How does a binder grip a helical surface where greasy side chains sit among polar and charged ones? It must cover the former without stranding the latter away from water or a hydrogen-bond partner. That is the problem this site on bacterial phosphoribosyl-AMP cyclohydrolase poses for a nanobody. All structures and effects on binding here are computed, and none has been tested experimentally.

Target sequence: MSDNWIENLKYDERGLIPAIAQDHQDGTILMMAWMNRHALELTIATGEVHYWSRSRQELWHKGATSGHIQKLKKLYYDCDRDVILVKIEQVGDIACHTGERSCFFKEVPLTK

Starting nanobody: ELQLVESGGGLVQAGGSLTVSCAASGFTSSSVFMGWSRQAPGKERELVAGILPSGVPYYADTVKGRFTISRDNAKNTLYLQMNSLKPEDTAMYYCARTDLGSTIEAGELDYWGQGTQVTVSG

Predicted complex (target, then binder):
């Protein structure tokens, strides 16, 4: 008997939900991207994170070509059911297309 | 009783084609994720193709463009068409399933058949 929690997520008007990828060991926020229902389902079925590429309009198996896949360790949805958190092992320690470990490497200086 | 019965394996020359089948019984194959995994001697089992209930396919990078997954809902049967076969495709091929809405561990697939051997001579 199927669990309906996937159906009960609050996908936006384009059928998308934001997903945050966090390193399962040290908690570093690595990247954020979007999933449609199919990307989420494939992530669960394969244990490897899939996103939806908004620019290419296609499923995106993260790291499939480079080998820098994201192995799923834990999956959460937030209290409002409108955000996914995946705790992952980042193979190769490169999550960003720039070659950085995290996409969040450009700091905005805060003075005062 | 829930069963998955794989068939259609055999010996084929490199560059050739082969189709393997998985007959499901005891459940509706179109209501769950169905997949094909392979295991060569001394290696870990690898999921190479799958199909969501919606019909959206998944392919491992090592087989993209060469393998095609499909299912026949009337026969409750899953197929894997394998083209441009290479010696490294030699393995025992297993049919697998999982219910995606379950709280069961992610990436854990159910294997209930004996598999079907595919041997690619080169």
């Amino acid at each position: 008997m199927s669990d309906n929690w996937i159906e009960n997520l609050k996908y936006d008007e384009r059928g998308l939900i934001p997903a945050i990828a966090q390193d399962h060991q040290d908690g570093t926020i690595l990247m954020m991207a979007w999933m449609n229902r199919h990307a989420l389902e494939l992530t669960i079925a394969t244990g490897e994170v899939h996103y939806w590429s908004r620019s290419r309009q296609e499923l995106w198996h993260k790291g499939a070509t480079s080998g820098h896949i994201q192995k799923l360790k834990k999956l959460y949805y937030d209290c409002d059911r409108d955000v996914i958190l995946v705790k992952i092992e980042q193979v190769g320690d490169i999550a960003c297309h720039t070659g950085e470990r995290s996409c969040f490497f450009k700091e905005v200086p805060l003075t005062k | 009783e829930l069963q998955l019965v794989e068939s259609g394996g055999g010996l084929v020359q490199a560059g050739g084609s082969l189709t393997v089948s998985c007959a499901a019984s005891g459940f509706t194959s179109s209501s769950v994720f169905m997949g094909w995994s392979r295991q060569a001697p001394g290696k870990e089992r690898e999921l190479v193709a799958g199909i969501l209930p919606s019909g959206v396919p998944y392919y491992a990078d090592t087989v993209k463009g060469r393998f095609t997954i499909s299912r026949d809902n009337a026969k409750n049967t899953l197929y894997l068409q394998m083209n441009s076969l290479k010696p490294e495709d030699t393995a025992m091929y297993y049919c697998a399933r999982t219910d995606l809405g379950s709280t069961i561990e992610a990436g854990e697939l159910d294997y209930w058949g004996q598999g079907t051997q595919v041997t690619v001579s080169g």

Numbering runs sequentially along each chain, not by an antibody scheme. Every swap is in the nanobody, and each mutant is made from and compared with the parent, the best design so far.

## D99P and G101S

In CDR3, D99 has no steady target contact, while G101 grazes the target's D3, W5 and I6. Do D99P and G101S improve the fit? No, predicted binding worsens greatly. The mutant has no reliable pose. Proline may distort the loop, but the two effects cannot be separated here.

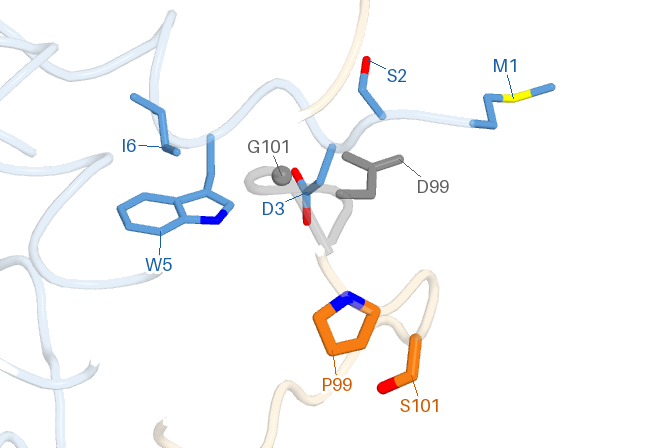
D99P and G101S laid onto the parent's pose near target D3, W5 and I6, with old side chains gray, new ones orange and target residues blue. These views use one predicted model apiece and draw its polar contacts as dashes; the discussion ignores those that don't recur across predictions.

## V56T

V56 in CDR2 rests against target H38. Does the V56T mutant bind more tightly than the parent? No, modeled binding is far weaker, and its placement is uncertain. Threonine is nearly valine's shape, so the likely cost is a hydroxyl where a nonpolar methyl sat.

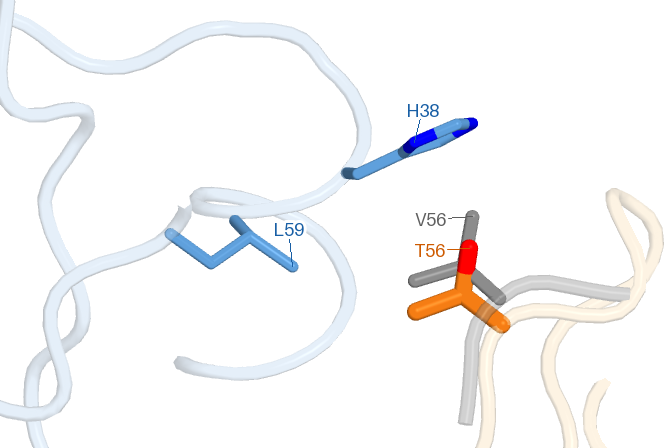
V56T with target H38 and L59.

## Y58H

Y58 in CDR2 covers target L42 and T46. Does binding rise after Y58H? No, it is predicted to fall. No clear binding mode emerges, but the smaller, more polar ring may cover this patch less well.

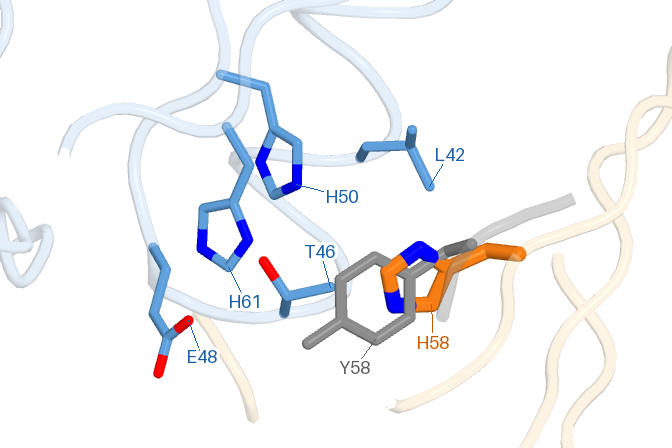
Y58H with target L42, T46, H50 and H61.

## S54D and G107P

S54 in CDR2 touches and hydrogen-bonds to target H38, and G107 in CDR3 makes a backbone-to-backbone hydrogen bond with target I44. Would a mutant with S54D and G107P outcompete the parent? No, it is expected to lose, and its contacts are unresolved. Proline restricts the backbone and lacks an amide hydrogen, which could disturb the I44 bond, though S54D may also contribute.

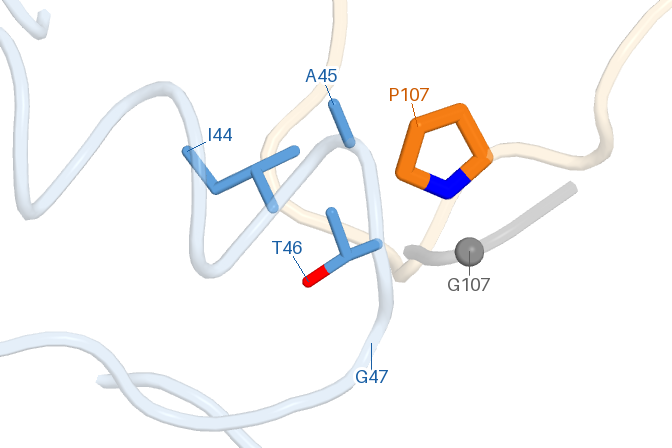
G107P overlaid on the parent's pose, with target I44, A45, T46 and G47.

## G101S

G101 only brushes target D3, W5 and I6. Does G101S alone give better affinity than the parent has? Yes, predicted affinity is better. S101 gains a backbone hydrogen bond with target W5, which may anchor CDR3 near the target's N-terminus. This also points to D99P as the trouble in the earlier pair. G101S is carried forward.

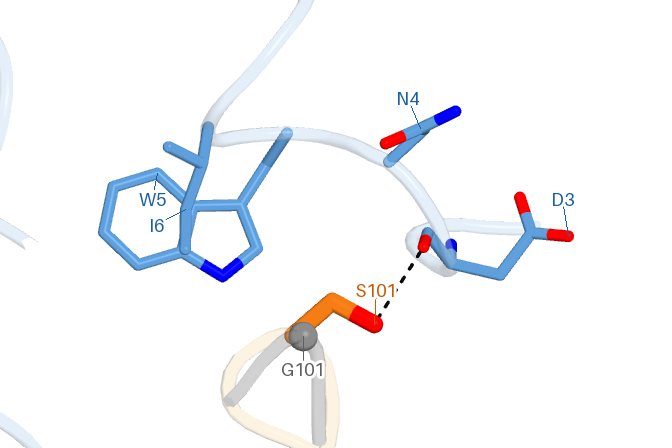
G101S with target D3, N4, W5 and I6.

## Y58H and G107N

Y58 lies on target L42 and T46, while G107 bonds to the backbone of target I44. Do Y58H and G107N improve complementarity? No, computed binding worsens sharply, leaving no dependable pose. Y58H is already unfavorable alone in the starting design, and losing glycine's flexibility may add to the cost.

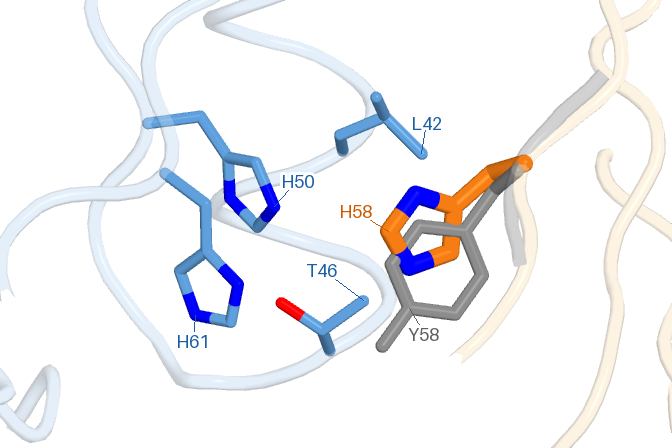
Y58H with target L42, T46, H50 and H61.

## F33I and S101L

F33 in CDR1 presses on target A45, and S101 has its backbone bond with target W5. Do F33I and S101L tighten binding? No, it is predicted to be much weaker. The model cannot place this mutant with confidence, so either the lost ring or the added bulk at 101 could be responsible.

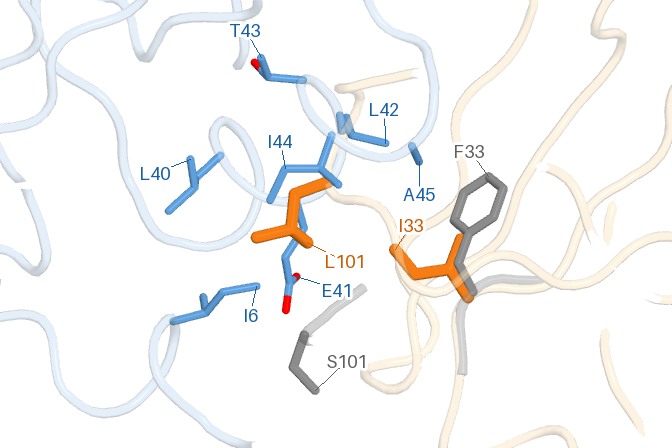
F33I and S101L overlaid on the parent's pose, with target I6, L42, I44 and A45.

## Y58N

The ring of Y58 spans target L42 and T46. Does binding rise with Y58N? No, it falls steeply in the prediction, with no settled pose. Alongside the histidine result, this suggests that the patch favors a broad aromatic face over a smaller polar group.

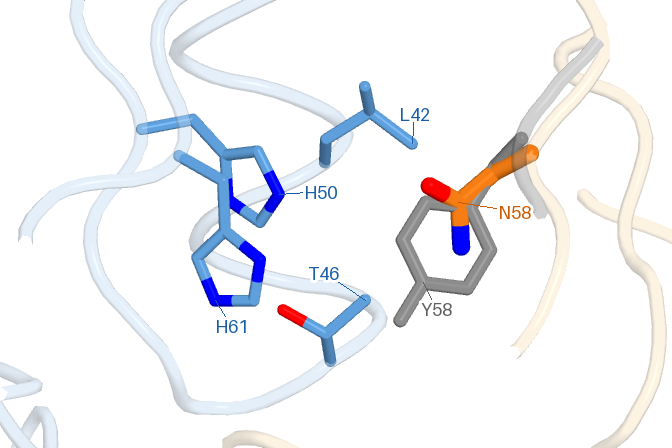
Y58N with target L42, T46, H50 and H61.

## A106K and G107L

In CDR3, A106 touches target L72 and G107 pairs with the backbone of target I44. Would A106K with G107L outcompete the parent? No, it is expected to lose by a wide margin. K106 finds no steady partner, and L107 meets L72 instead, without the I44 bond. Framework L47 picks up contact with target T46, but the added packing seems unable to replace the backbone anchor.

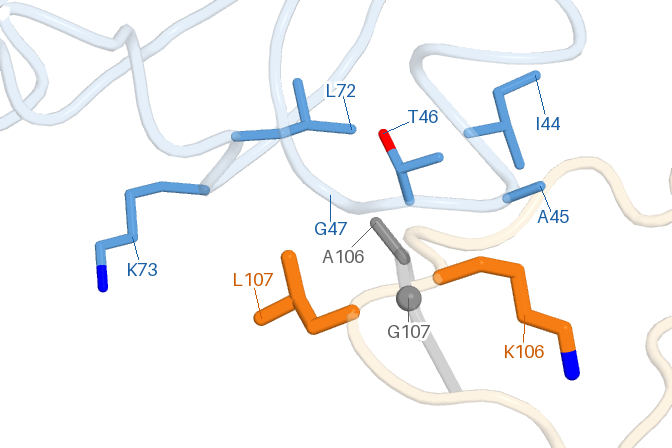
A106K and G107L with target I44, T46, L72 and K73.

## L52H and G107V

L52 in CDR2 nestles among target H38, E41 and L42, and G107 bonds to target I44. Do L52H and G107V improve affinity? No, predicted affinity is far poorer, and the pose is uncertain. A polar ring at 52 or a branched residue at 107 could each upset the fit.

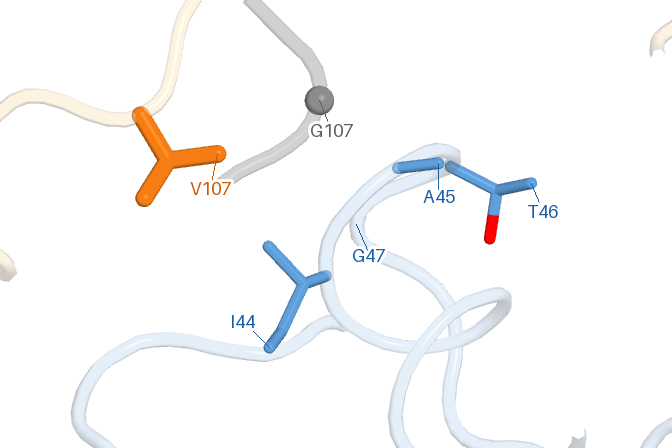
G107V overlaid on the parent's pose, with target I44, A45, T46 and G47.

## L52F and Y58N

L52 contacts target H38, E41 and L42, while Y58 shares L42 and reaches target T46. Do L52F and Y58N improve the fit? No, modeled binding is much worse, with no trustworthy contacts to inspect. Y58N alone brings a large loss, so this says little about phenylalanine at 52.

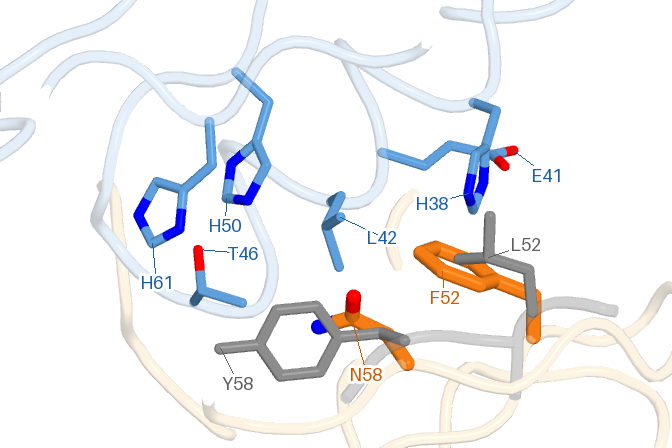
L52F and Y58N with target H38, E41, L42 and T46.

## F33A

F33 covers target A45. Does the F33A mutant bind more tightly? No, computed binding is far weaker, and no firm pose results. The target offers only a methyl side chain here, so the binder probably has to supply the reach.

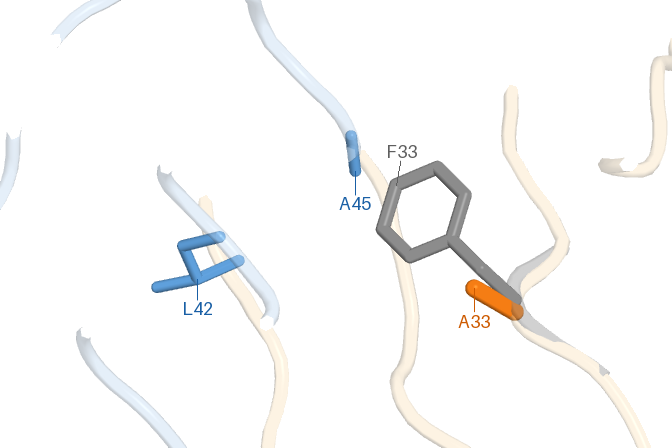
F33A overlaid on the parent's pose, with target L42 and A45.

## L52S

L52 sits against target H38, E41 and L42. Does binding rise after L52S? No, it is predicted to drop sharply. The new contacts are unclear, but small, polar serine probably leaves this stretch of helix uncovered.

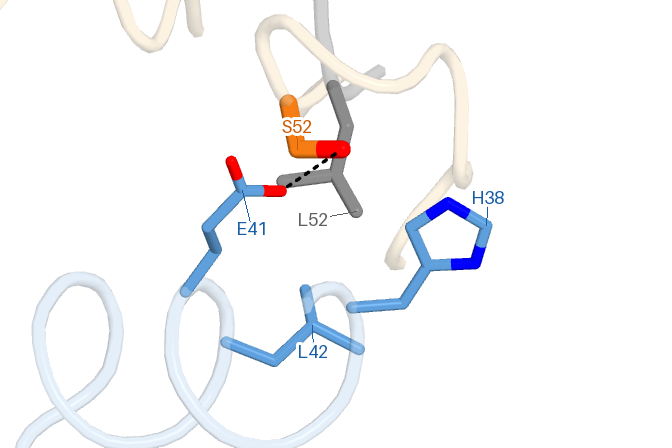
L52S with target H38, E41 and L42.

## L52M

L52 presents a branched side chain to target H38, E41 and L42. Would L52M outcompete the parent? No, it is expected to lose heavily, and it has no convincing pose. Methionine is also greasy and similar in size, which suggests that leucine's shape matters too.

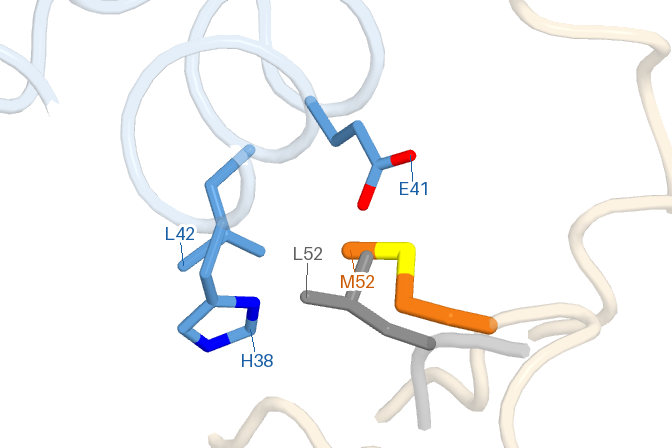
L52M with target H38, E41 and L42.

## F33W

F33 lays its ring on target A45. Does F33W give better affinity? No, predicted affinity is far poorer, with the placement unresolved. Since both alanine and tryptophan fare badly, the space probably suits a ring of phenylalanine's size.

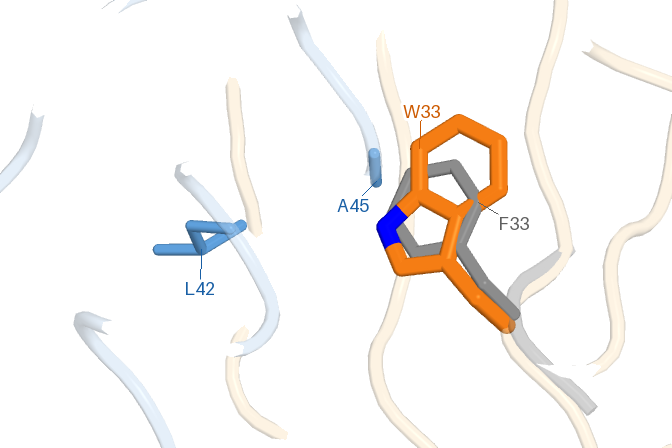
F33W with target L42 and A45.

## L52T

L52 leans on target H38, E41 and L42. Does L52T improve complementarity? No, modeled binding worsens, though less than with serine or methionine. T52 still touches E41 and L42 and adds a hydrogen bond to E41, but loses H38. The new bond apparently does not repay the lost coverage.

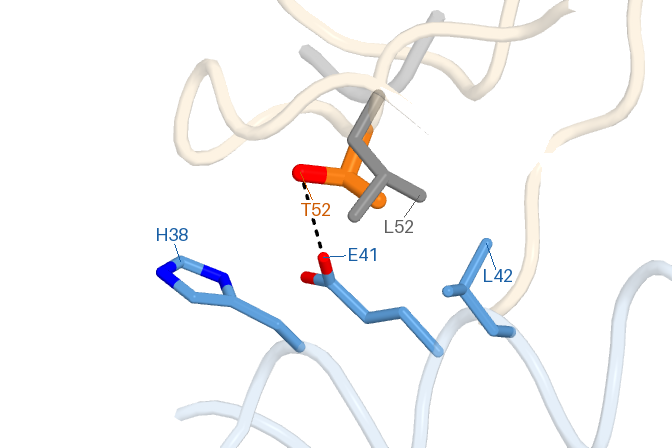
L52T with target H38, E41 and L42.

## S101E

S101 makes a backbone hydrogen bond with target W5. Does the S101E mutant bind more tightly? No, predicted binding is much weaker. E101 touches and hydrogen-bonds to target N4, but the W5 bond is gone. The long side chain may shift the loop, and its charge may be unwelcome near target D3.

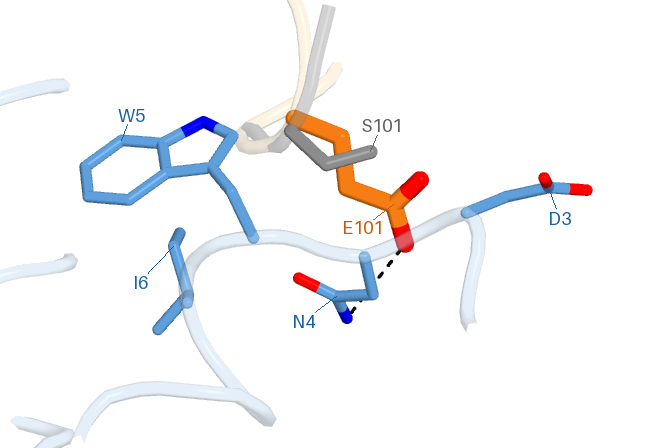
S101E with target D3, N4, W5 and I6.

## L109M

L109 in CDR3 just skims target A45. Does binding rise after L109M? Yes, it is predicted to rise. M109 also only skims A45, so its own contacts do not explain the gain. Framework L47 gains contact with target T46, perhaps through a small change in how the nanobody sits. L109M joins G101S in the parent.

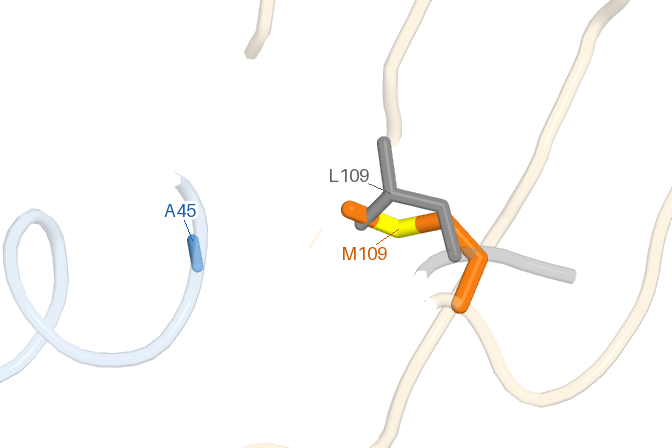
L109M with target A45.

## T98R and S101T

In CDR3, T98 has no steady target contact, while S101 in this parent touches target N4 and keeps its backbone bond with W5. Would T98R with S101T outcompete the parent? Yes, it is expected to. R98 grazes target I44, and T101 rests against N4 and W5 without the backbone bond. The binder's Y58 loses contact with target L42. Threonine's extra methyl may improve packing, but neither swap can be credited alone. Both are kept.

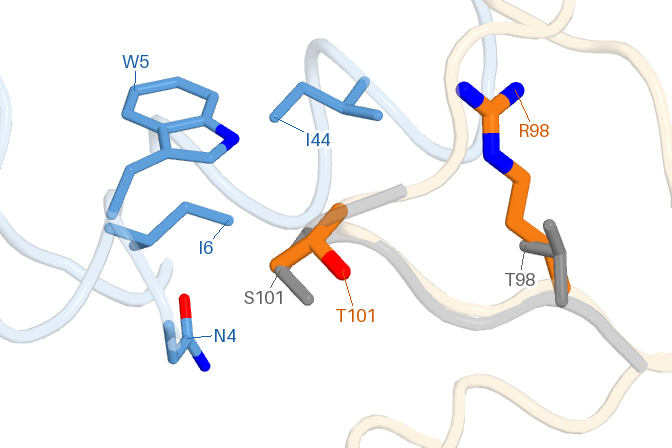
T98R and S101T with target N4, W5, I6 and I44.

## What the target favors

The best design carries T98R, G101T and L109M relative to the start. It is predicted to bind far better than the starting nanobody, and its interface is modeled with confidence.

Final nanobody: ELQLVESGGGLVQAGGSLTVSCAASGFTSSSVFMGWSRQAPGKERELVAGILPSGVPYYADTVKGRFTISRDNAKNTLYLQMNSLKPEDTAMYYCARRDLTSTIEAGEMDYWGQGTQVTVSG

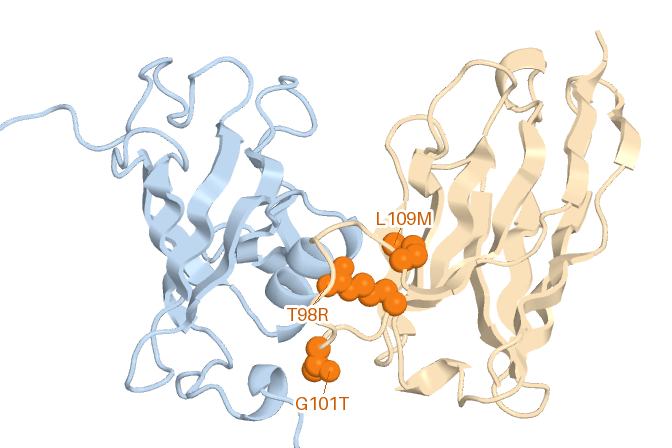
The final complex, with the target pale blue, the binder pale orange and side chains that differ from the start as orange spheres.

The predictions favor closely fitted, mostly nonpolar cover for the target's helical stretch from H38 to T46. The binder's L52 meets H38, E41 and L42, its F33 covers A45, and its L100 spans E41, I44 and A45. At one end, binder V56 and the hydrogen-bonding S54 hold target H38. At the other, binder Y58 and L47 cover target T46.

In CDR3, they favor a small hydroxyl-bearing residue at 101, beside target N4 and W5, and methionine at 109. Arginine at 98 is supported only together with T101. Glycine at 107 keeps the backbone bond to target I44, and alanine at 106 touches target L72, although these positions are changed only in paired swaps.

The predictions argue against shrinking or enlarging F33, reshaping L52, making V56 polar or trading Y58 for a smaller polar residue. They also disfavor glutamate at 101 and probably proline at 99. On this surface, a new hydrogen bond is no guarantee of better predicted binding when it costs an existing contact.